Side-chain preferences of an antibody Fv modelled against serine acetyltransferase

A glutamate, set in a loop just ahead of a strand, is the most distinctive residue of this site on bacterial serine acetyltransferase. Around it lie serines, glycines, valines and arginines. The binder is an antibody Fv, with VH and VL each numbered sequentially. Residues with a VH or VL prefix belong to the binder, and all others to the target. Every structure and outcome described here is a computational prediction, not a measurement.

Target sequence: MKRDFYTALVYARSWPIAGRLAYYLLKLMGVELPRSVKVGKDFLLQHGGFGVVIHSRTTIGNGVRIYPGVTLGRADIHRPIEQSSFEGIVVEDDVILSPGAKVLCKTGVLRLGRGSVVGANAVLLQSTGEGEIWAGVPARRVGFRDGERVGELHEADKNGRWPGDGPSQANHL

Starting design: VH: EVQLVESGGGLVQPGGSLRLSCAASGFTFDDYRMHWVRQAPGKGLEWVAYIIASNGFKYYADSVKGRFTISADTSKNTAYLQMNSLRAEDTAVYYCARDREGYGRSGFAYWGQGTLVTVSS VL: DIQMTQSPSSLSASVGDRVTITCRASQSIDDDLAWYQQKPGKAPKLLIYSASKLQSGVPSRFSGSRSGTDFTLTISSLQPEDFATYYCQQYGVISSTFGQGTKVEIK

Structure prediction before any mutation:
């Protein structure tokens, strides 16, 4: 994938000497991306990522695209971190985070499944499955990205069952 | 079938080191929290540490912080507990345990058989 | 860290008795509490999670409830296989904590 200047700064954060400068240059440009955030190959910070805020407990896979105004953070920001059970956000490969999407994790680990899409200005409060398209406030699954690539519509989804409808019952499938 | 098998326990002198292993099978190792919980003879359960292999997040009980290191090898589906600067009060049966769920937080639904660590001169 | 105060430390009961064990958290943990049963020489077994939800394969005579920071495990009719030690565990914050345990013995 082609890299622009902003995406190049993302990878420069890992440099031994200049990495801190790369982080602060991104932050000056309106991108909060801590150096601790591991970013996979072929990452693209679309349109310079203006207004992107990413929590330090985030892992980003390969081929991920993040648009301006995206937030990856805690849903429980009113609590001190020592009173939280937030453990992180995992963005798997080929995920697309559309402009203004808010991915907010209340507890444990929120995982964005491989190839999933979070729609513009959506507020996502739960994990997604592979190739799912989520939209709205609060976000709901509205479709699949590519039927051949990510398989056919799941039986549970055809019956109106959303991933994360009661965590224990969802895990029984 | 979910299985957890601890190994590496034994007798060690104070100040010594020991590495425990928890071999896991029957589930996607990367998606779950792997815990160590210990129980001193005749005593209750004490949580020690956990790791999430997929993002490297780990946390330790205050009683072992700085002395114990938890790690994971996803290619072997194995969690490790490196115990250094061992003390008599570290004598216990060490269990590995897995959370009930991979995404949410819940109780520990799966436990190994335990491995005994004895720290004495 | 959150302290879990479990009581009683032991109790004697007969088969068929209703048994109640309590835990109190030193601060709010919502419903993030589990109950375990442990028999001598064995690993603990999960009974209840999320304060009141029954783990798969656990008999319905076991139940859990919460009132604020007070949590209760109830065995409605004690069976011979229920003589064991019981522990509560909070997971409402990153560092987990167990109660001291309650030994349920034959009267």
């Amino acid at each position: 994938m082609k890299r622009d200047f902003y995406t190049a700064l993302v990878y420069a954060r890992s440099w031994p000497i200049a990495g801190r400068l790369a982080y602060y240059l991104l932050k000056l440009m309106g991108v909060e991306l801590p150096r601790s955030v591991k970013v996979g190959k072929d990452f693209l910070l679309q349109h310079g990522g203006f207004g992107v805020v990413i929590h330090s407990r985030t892992t980003i896979g390969n081929g991920v695209r993040i648009y301006p105004g995206v937030t990856l953070g805690r849903a429980d920001i009113h609590r001190p971190i020592e009173q939280s059970s937030f453990e992180g956000i995992v963005v798997e490969d080929d995920v697309i985070l559309s402009p203004g999407a808010k991915v907010l994790c209340k507890t444990g680990v929120l995982r964005l499944g491989r190839g999933s899409v979070v729609g513009a200005n959506a507020v996502l409060l739960q994990s997604t499955g592979e190739g799912e398209i989520w939209a709205g406030v609060p976000a709901r699954r509205v479709g699949f990205r590519d039927g051949e690539r990510v398989g056919e519509l799941h039986e549970a989804d055809k019956n109106g069952r959303w991933p994360g409808d009661g965590p224990s019952q969802a895990n029984h499938l | 079938e979910v299985q957890l098998v601890e190994s590496g326990g034994g007798l060690v002198q104070p100040g010594g080191s020991l590495r425990l292993s928890c071999a896991a099978s029957g589930f996607t190792f990367d998606d779950y929290r792997m815990h160590w919980v210990r129980q001193a003879p005749g005593k209750g359960l004490e949580w020690v540490a956990y790791i999430i292999a997929s993002n490297g997040f780990k946390y330790y009980a205050d009683s072992v912080k700085g002395r114990f290191t938890i790690s994971a090898d996803t290619s072997k589906n194995t969690a490790y507990l490196q115990m250094n600067s061992l003390r008599a009060e570290d004598t216990a049966v060490y269990y590995c345990a897995r959370d009930r769920e991979g995404y949410g937080r819940s109780g520990f639904a799966y436990w190994g058989q335990g491995t005994l660590v004895t720290v004495s001169s | 860290d959150i302290q879990m105060t479990q009581s009683p430390s032991s109790l004697s009961a007969s088969v068929g008795d209703r048994v109640t064990i309590t835990c109190r958290a030193s601060q709010s943990i919502d419903d993030d509490l589990a109950w375990y049963q442990q028999k001598p020489g064995k690993a603990p077994k999960l009974l209840i999670y999320s304060a009141s939800k029954l783990q798969s394969g656990v008999p319905s005579r076991f139940s859990g409830s919460r009132s604020g920071t007070d949590f209760t495990l109830t065995i409605s009719s004690l069976q011979p296989e229920d003589f064991a030690t019981y522990y509560c565990q909070q997971y409402g914050v990153i560092s987990s904590t167990f109660g001291q345990g309650t030994k349920v013995e034959i009267k």

In the starting model, Glu87 forms salt bridges with VH Arg33 and VH Arg105 and a hydrogen bond with VH Tyr50, while VH Ile52, VH Phe57 and VL Ile94 pack around it. Each variant is made from, and compared with, the working design, meaning the best so far.

The first variant changes VH arginine 100 to asparagine and VH arginine 105 to lysine, both in CDR-H3. VH Arg100 has no steady target contact, whereas VH Arg105 lies against Ser85 and Gly108 as well as pairing with Glu87. The predicted effect is strongly detrimental, and no reliable pose emerges. Lysine keeps the charge but lacks the flat guanidinium group that suits a carboxylate, although either substitution could be responsible.

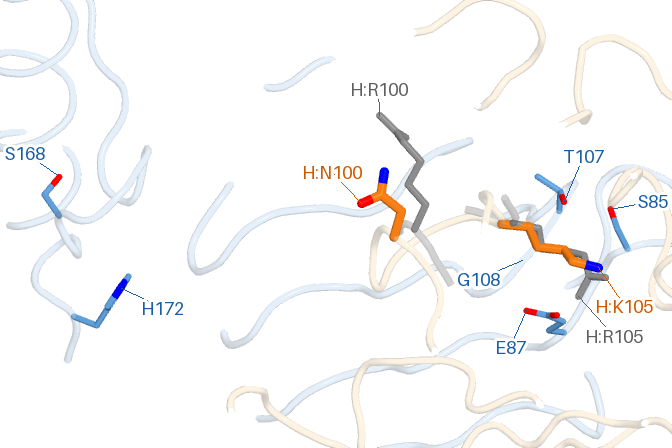
VH arginine 100 to asparagine and VH arginine 105 to lysine near Ser85, Glu87 and Gly108, with old side chains gray, new ones orange and target residues blue. Each close-up shows one of several predicted models, with close polar atoms joined by dashes; only those that persist from model to model count as bonds in the text.

VH glutamate 101 to phenylalanine replaces a residue that only grazes Pro167. Introducing it sharply lowers the predicted affinity, and the complex cannot be modelled with confidence. So marginal a contact does not explain the loss; the glutamate may instead support the conformation of CDR-H3.

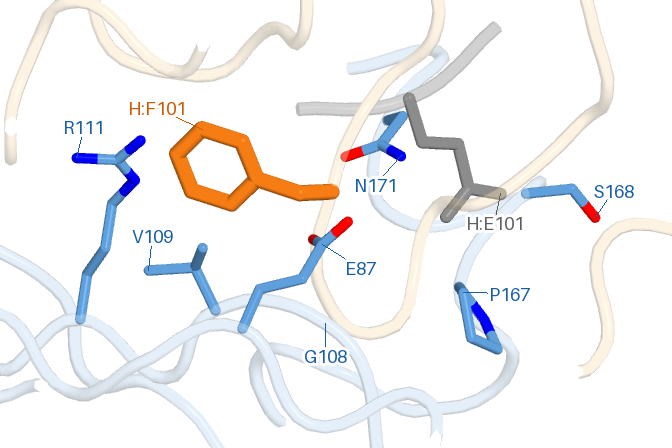
VH glutamate 101 to phenylalanine, superposed on the earlier pose, near Val109, Arg111 and Pro167.

In CDR-L3, VL isoleucine 94 to glutamine alters a side chain resting against Ser85 and Glu87. Predicted affinity worsens, and the placement of the Fv becomes uncertain. A flexible, polar amide is probably a poorer packing partner for this loop than an aliphatic group.

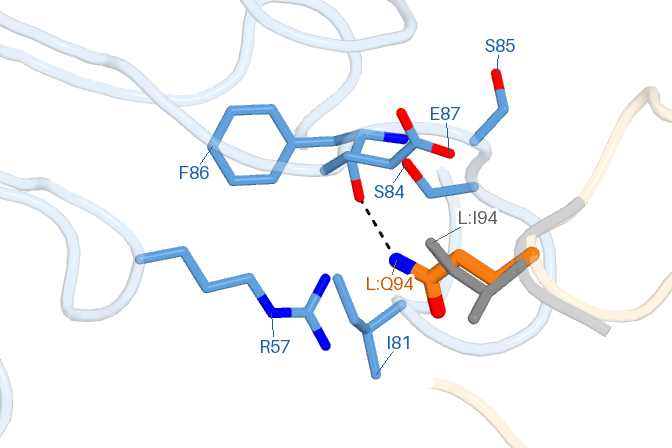
VL isoleucine 94 to glutamine beside Ser85, Phe86 and Glu87.

Another variant pairs VH arginine 100 to phenylalanine with VH arginine 105 to lysine, again changing one residue without steady contacts and one salt-bridged to Glu87. In the model this looks like a long step backward, with no trustworthy pose. The lysine is common to both double variants and is the natural suspect, but both also remove VH Arg100.

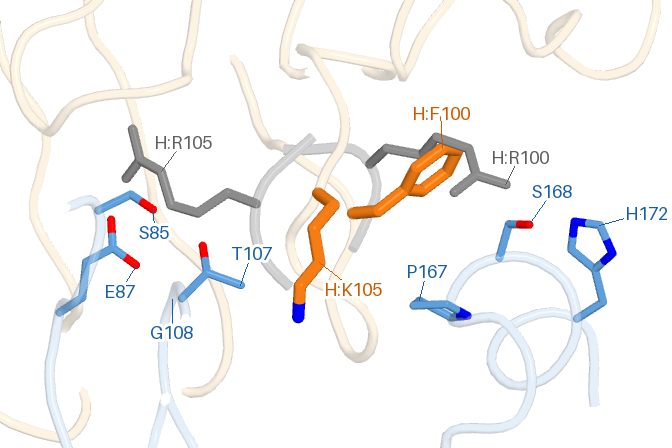
VH arginine 100 to phenylalanine and VH arginine 105 to lysine, superposed on the earlier pose, near Glu87, Gly108 and Pro167.

VH glutamate 101 to isoleucine and VH arginine 105 to aspartate together replace the residue skimming Pro167 and a charge partner of Glu87. The combination is predicted to be highly unfavorable and yields no dependable structure. Aspartate would bring a like charge toward Glu87, though losing VH Glu101 may also matter, as its earlier replacement suggests.

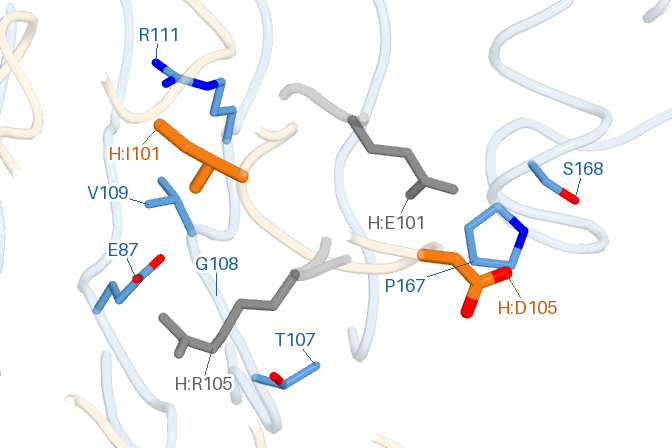
VH glutamate 101 to isoleucine and VH arginine 105 to aspartate, superposed on the earlier pose, near Glu87, Gly108 and Pro167.

VH tyrosine 103 to glutamine changes a residue that packs against Arg111 and shares a backbone-to-backbone hydrogen bond with Val109. The computed verdict is beneficial, and this becomes the working design. The glutamine makes no steady contact here, but the pose shifts, so that VH Asn55 reaches Val90 and VH Arg105 leaves Gly108. The local contacts do not account for the gain; removing the ring may let the Fv settle differently.

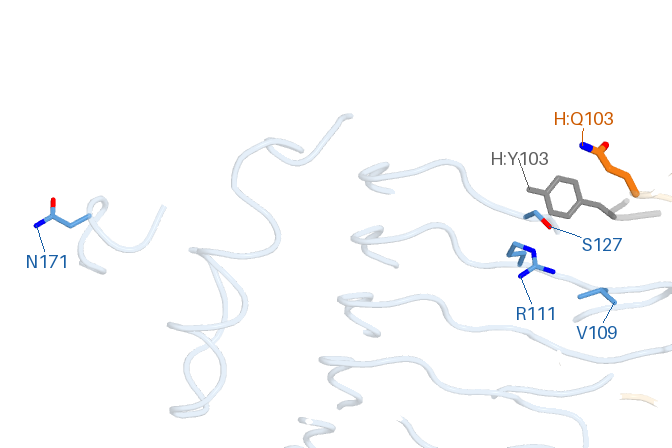
VH tyrosine 103 to glutamine beside Val109 and Arg111.

In CDR-H2, VH serine 54 to glutamine accompanies VH asparagine 55 to leucine. The serine hydrogen-bonds to Arg111, and the asparagine touches Val90 and hydrogen-bonds to the Glu87 backbone. Introducing the pair raises the predicted affinity, and both are carried forward. VH Gln54 packs on Val90 and hydrogen-bonds to both Glu92 and Arg111, while VH Leu55 covers Gly88, Val90 and Val109. VH Phe57 loses contact with Glu87. A longer polar reach and better cover of the nonpolar strand surface are both plausible causes, and the variant does not separate them.

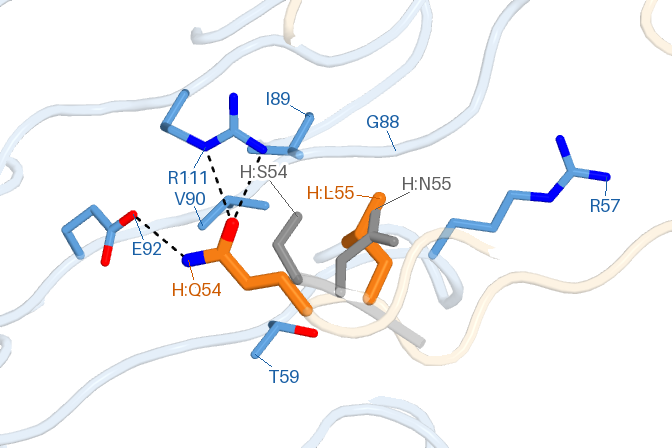
VH serine 54 to glutamine and VH asparagine 55 to leucine near Gly88, Val90, Glu92 and Arg111.

VH aspartate 31 to lysine reverses a CDR-H1 charge that sits close to the likewise negative Glu92. Predicted affinity improves, and the lysine joins the working design. It forms a salt bridge with Glu92 and lies along Arg111, while a shift in pose returns VH Phe57 to Glu87. Exchanging repulsion for attraction is the likely explanation.

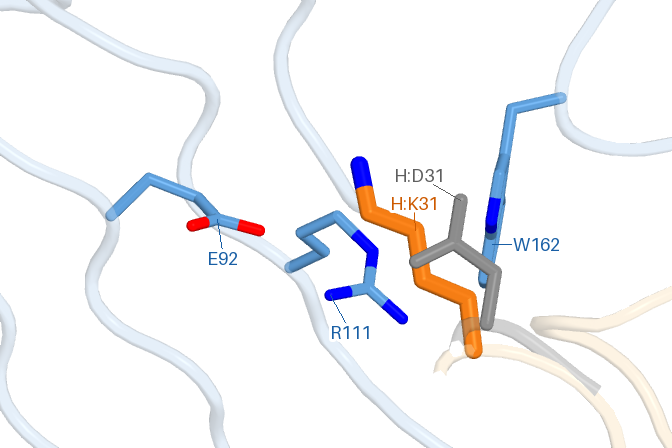
VH aspartate 31 to lysine near Glu92 and Arg111, with the earlier binder superposed on the new pose.

VH arginine 33 to glycine removes a side chain that both packs against Glu87 and pairs with its charge. This looks like a severe setback in the prediction, which finds no convincing pose. Since it is the only substitution, the result suggests that this arginine is a principal anchor, although glycine may also loosen the local backbone.

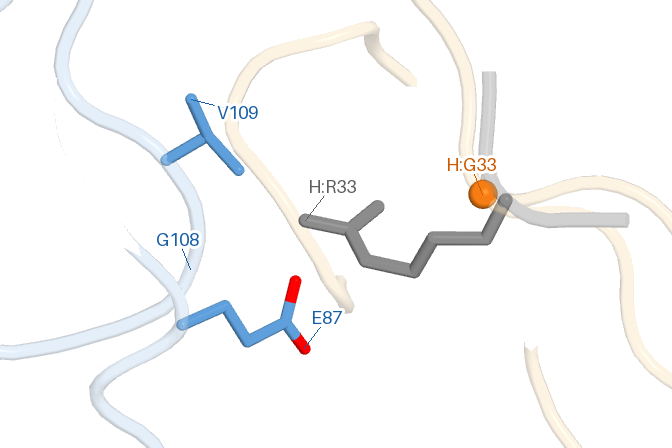
VH arginine 33 to glycine near Glu87, Gly108 and Val109.

VH glutamine 54 to tyrosine and VH leucine 55 to tyrosine replace the residue linking Glu92 with Arg111 and the one covering Gly88 and the valines. The computed effect is markedly unfavorable. VH Tyr54 scarcely reaches Glu92, and VH Tyr55 retains the valines but not Gly88. In a shifted pose, VH Phe57 gains Thr59, Gly88 and Val90, but the VH Lys31 salt bridge breaks, and VH Arg33 and VH Ile52 no longer pack on Glu87. The rings appear too bulky to preserve the earlier fit.

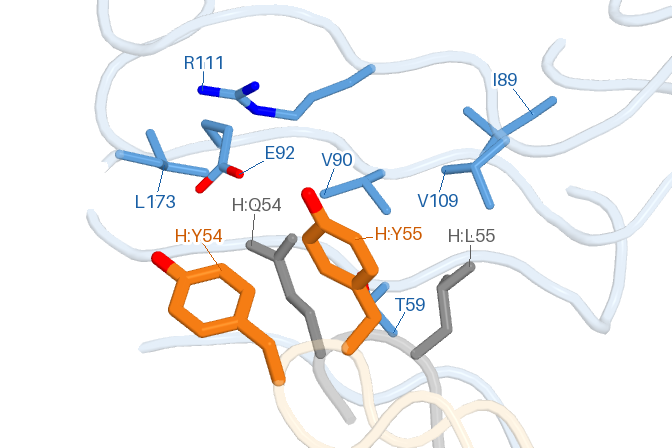
VH glutamine 54 to tyrosine and VH leucine 55 to tyrosine near Val90, Glu92, Val109 and Arg111.

The next variant combines VH glycine 102 to lysine, VL leucine 54 to isoleucine and VL isoleucine 94 to leucine. Beforehand, the glycine just brushes Val109, VL Leu54 has no steady contact, and VL Ile94 now touches only Ser85. The set is predicted to be beneficial and is kept whole. VH Lys102 packs against Arg111, presumably through its hydrocarbon stem, and VL Leu94 reaches both Ser85 and Glu87. VL Ile54 remains uninvolved, and VH Arg105 loses Ser85. The added packing may explain the gain, but no substitution can be credited alone.

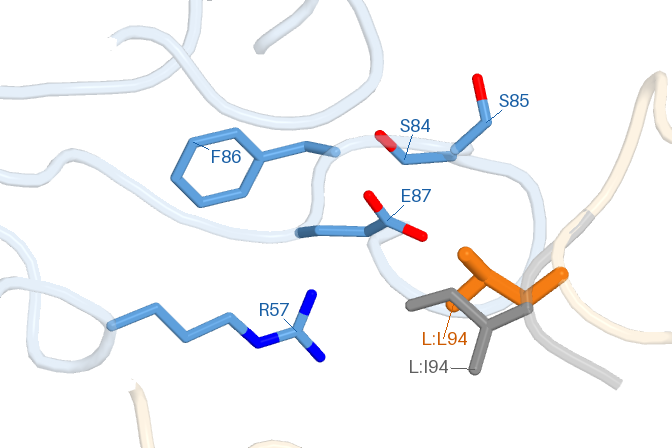
VL isoleucine 94 to leucine beside Ser85, Phe86 and Glu87.

VH tyrosine 50 to methionine, VH leucine 55 to phenylalanine and VH phenylalanine 57 to leucine are made together. The original residues respectively hydrogen-bond to Glu87, cover Gly88 and the valines, and lean on the target's Arg57. Introducing all three greatly reduces the predicted affinity and leaves the pose unresolved. Methionine cannot replace the tyrosine hydroxyl, which is one plausible cause among several.

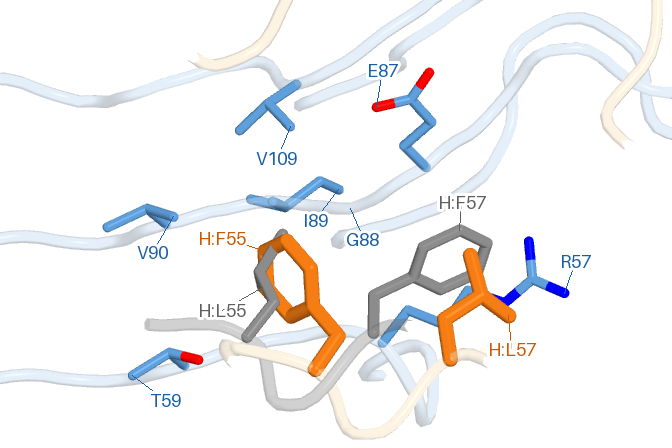
VH leucine 55 to phenylalanine and VH phenylalanine 57 to leucine near Arg57, Glu87, Gly88 and Val90.

A further variant carries VH aspartate 30 to leucine, VH arginine 33 to histidine and VH leucine 55 to histidine. The aspartate has no steady contact, the arginine pairs with Glu87, and the leucine covers the valine patch. Predicted affinity falls steeply, and no credible pose remains. Histidine is shorter than arginine and mostly uncharged, and is more polar than leucine, so either contact could suffer.

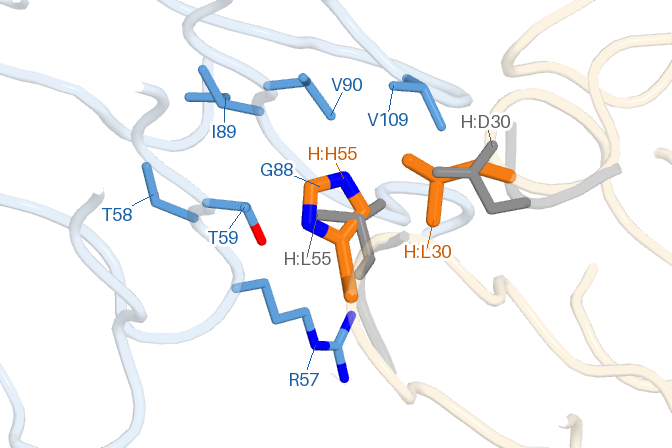
VH aspartate 30 to leucine and VH leucine 55 to histidine, superposed on the earlier pose, with Gly88, Val90 and Val109.

VH aspartate 30 to serine changes that same noncontacting residue on its own. The prediction looks essentially unchanged, and the working design keeps its aspartate. Serine makes no steady contact either, consistent with a position peripheral to the interface.

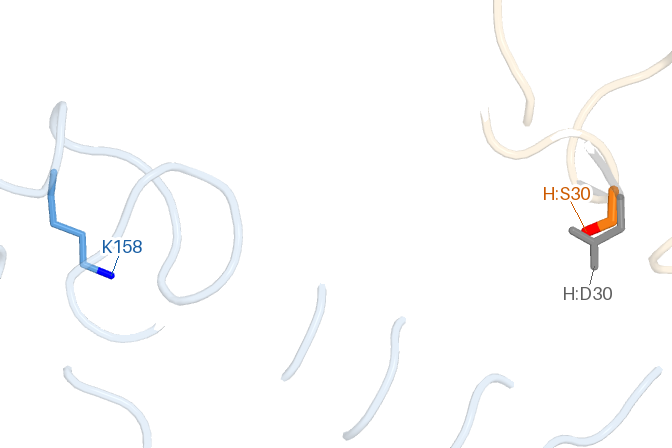
VH aspartate 30 to serine, shown with Lys158.

VH glycine 26 to tyrosine is combined with VH tyrosine 50 to tryptophan and VL leucine 94 to isoleucine. The glycine has no steady contact, the tyrosine hydrogen-bonds to Glu87, and the leucine touches Ser85 and Glu87. The modelled effect is strongly unfavorable, without a reliable pose. Earlier designs accommodate VL Ile94, so suspicion falls more on the lost hydroxyl and added bulk at VH 50, or on backbone strain from replacing the glycine.

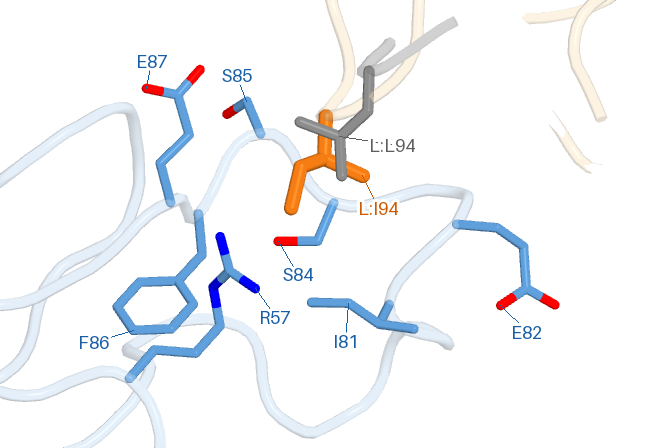
VL leucine 94 to isoleucine near Ser85, Phe86 and Glu87.

VH leucine 55 to phenylalanine, now alone, alters the residue covering Gly88, Val90 and Val109. The computed verdict is detrimental, and the leucine stays. The ring keeps those contacts and adds Glu87, while VH Arg105 regains Ser85 and VL Val93 meets Gln83, but VH Lys102 parts from Arg111. The larger side chain may disturb the fit nearby, so additional contacts need not mean a better interface.

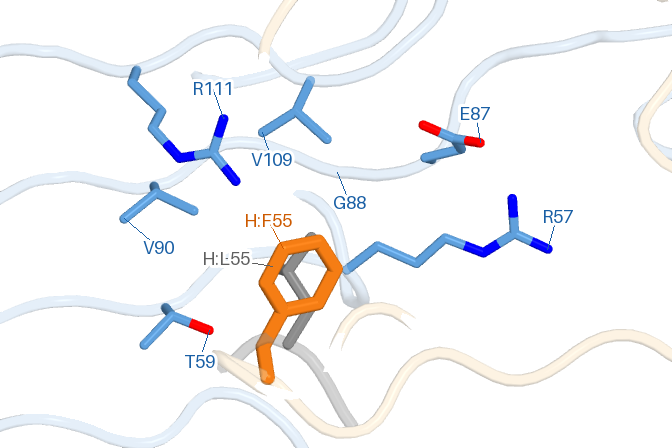
VH leucine 55 to phenylalanine near Glu87, Gly88, Val90 and Val109.

The best design overall therefore differs from the start by VH Lys31, Gln54, Leu55, Lys102 and Gln103, together with VL Ile54 and Leu94. It is predicted to be far better than the starting design, with a confidently modelled interface. In this model, VH Gln103 holds the backbone hydrogen bond to Val109 and the packing on Arg111 originally made by tyrosine.

Final design: VH: EVQLVESGGGLVQPGGSLRLSCAASGFTFDKYRMHWVRQAPGKGLEWVAYIIAQLGFKYYADSVKGRFTISADTSKNTAYLQMNSLRAEDTAVYYCARDREKQGRSGFAYWGQGTLVTVSS VL: DIQMTQSPSSLSASVGDRVTITCRASQSIDDDLAWYQQKPGKAPKLLIYSASKIQSGVPSRFSGSRSGTDFTLTISSLQPEDFATYYCQQYGVLSSTFGQGTKVEIK

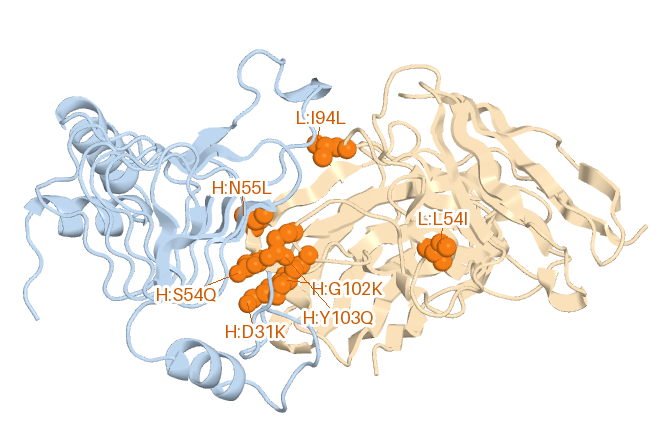
The final complex, with the target pale blue, the binder pale orange and side chains that differ from the start shown as orange spheres.

The predictions favor a binder that encloses Glu87 with arginines at VH 33 and VH 105, a tyrosine hydroxyl at VH 50, and aliphatic packing from VH 52 and VL 94. Of these, only VH 33 and VL 94 are examined by single substitutions. Along the adjacent strands, they favor leucine at VH 55 over Gly88, Val90 and Val109, glutamine at VH 54 between Glu92 and Arg111, and a positive charge at VH 31 facing Glu92. Near Arg111, glutamine is preferred to tyrosine at VH 103, and lysine at VH 102 belongs to a favorable combination.

They disfavor acidic side chains facing either target glutamate, shorter replacements for the arginines around Glu87, aromatic bulk at VH 55 and glutamine at VL 94. VH Glu101 also appears worth retaining, although its contacts with the target do not reveal why.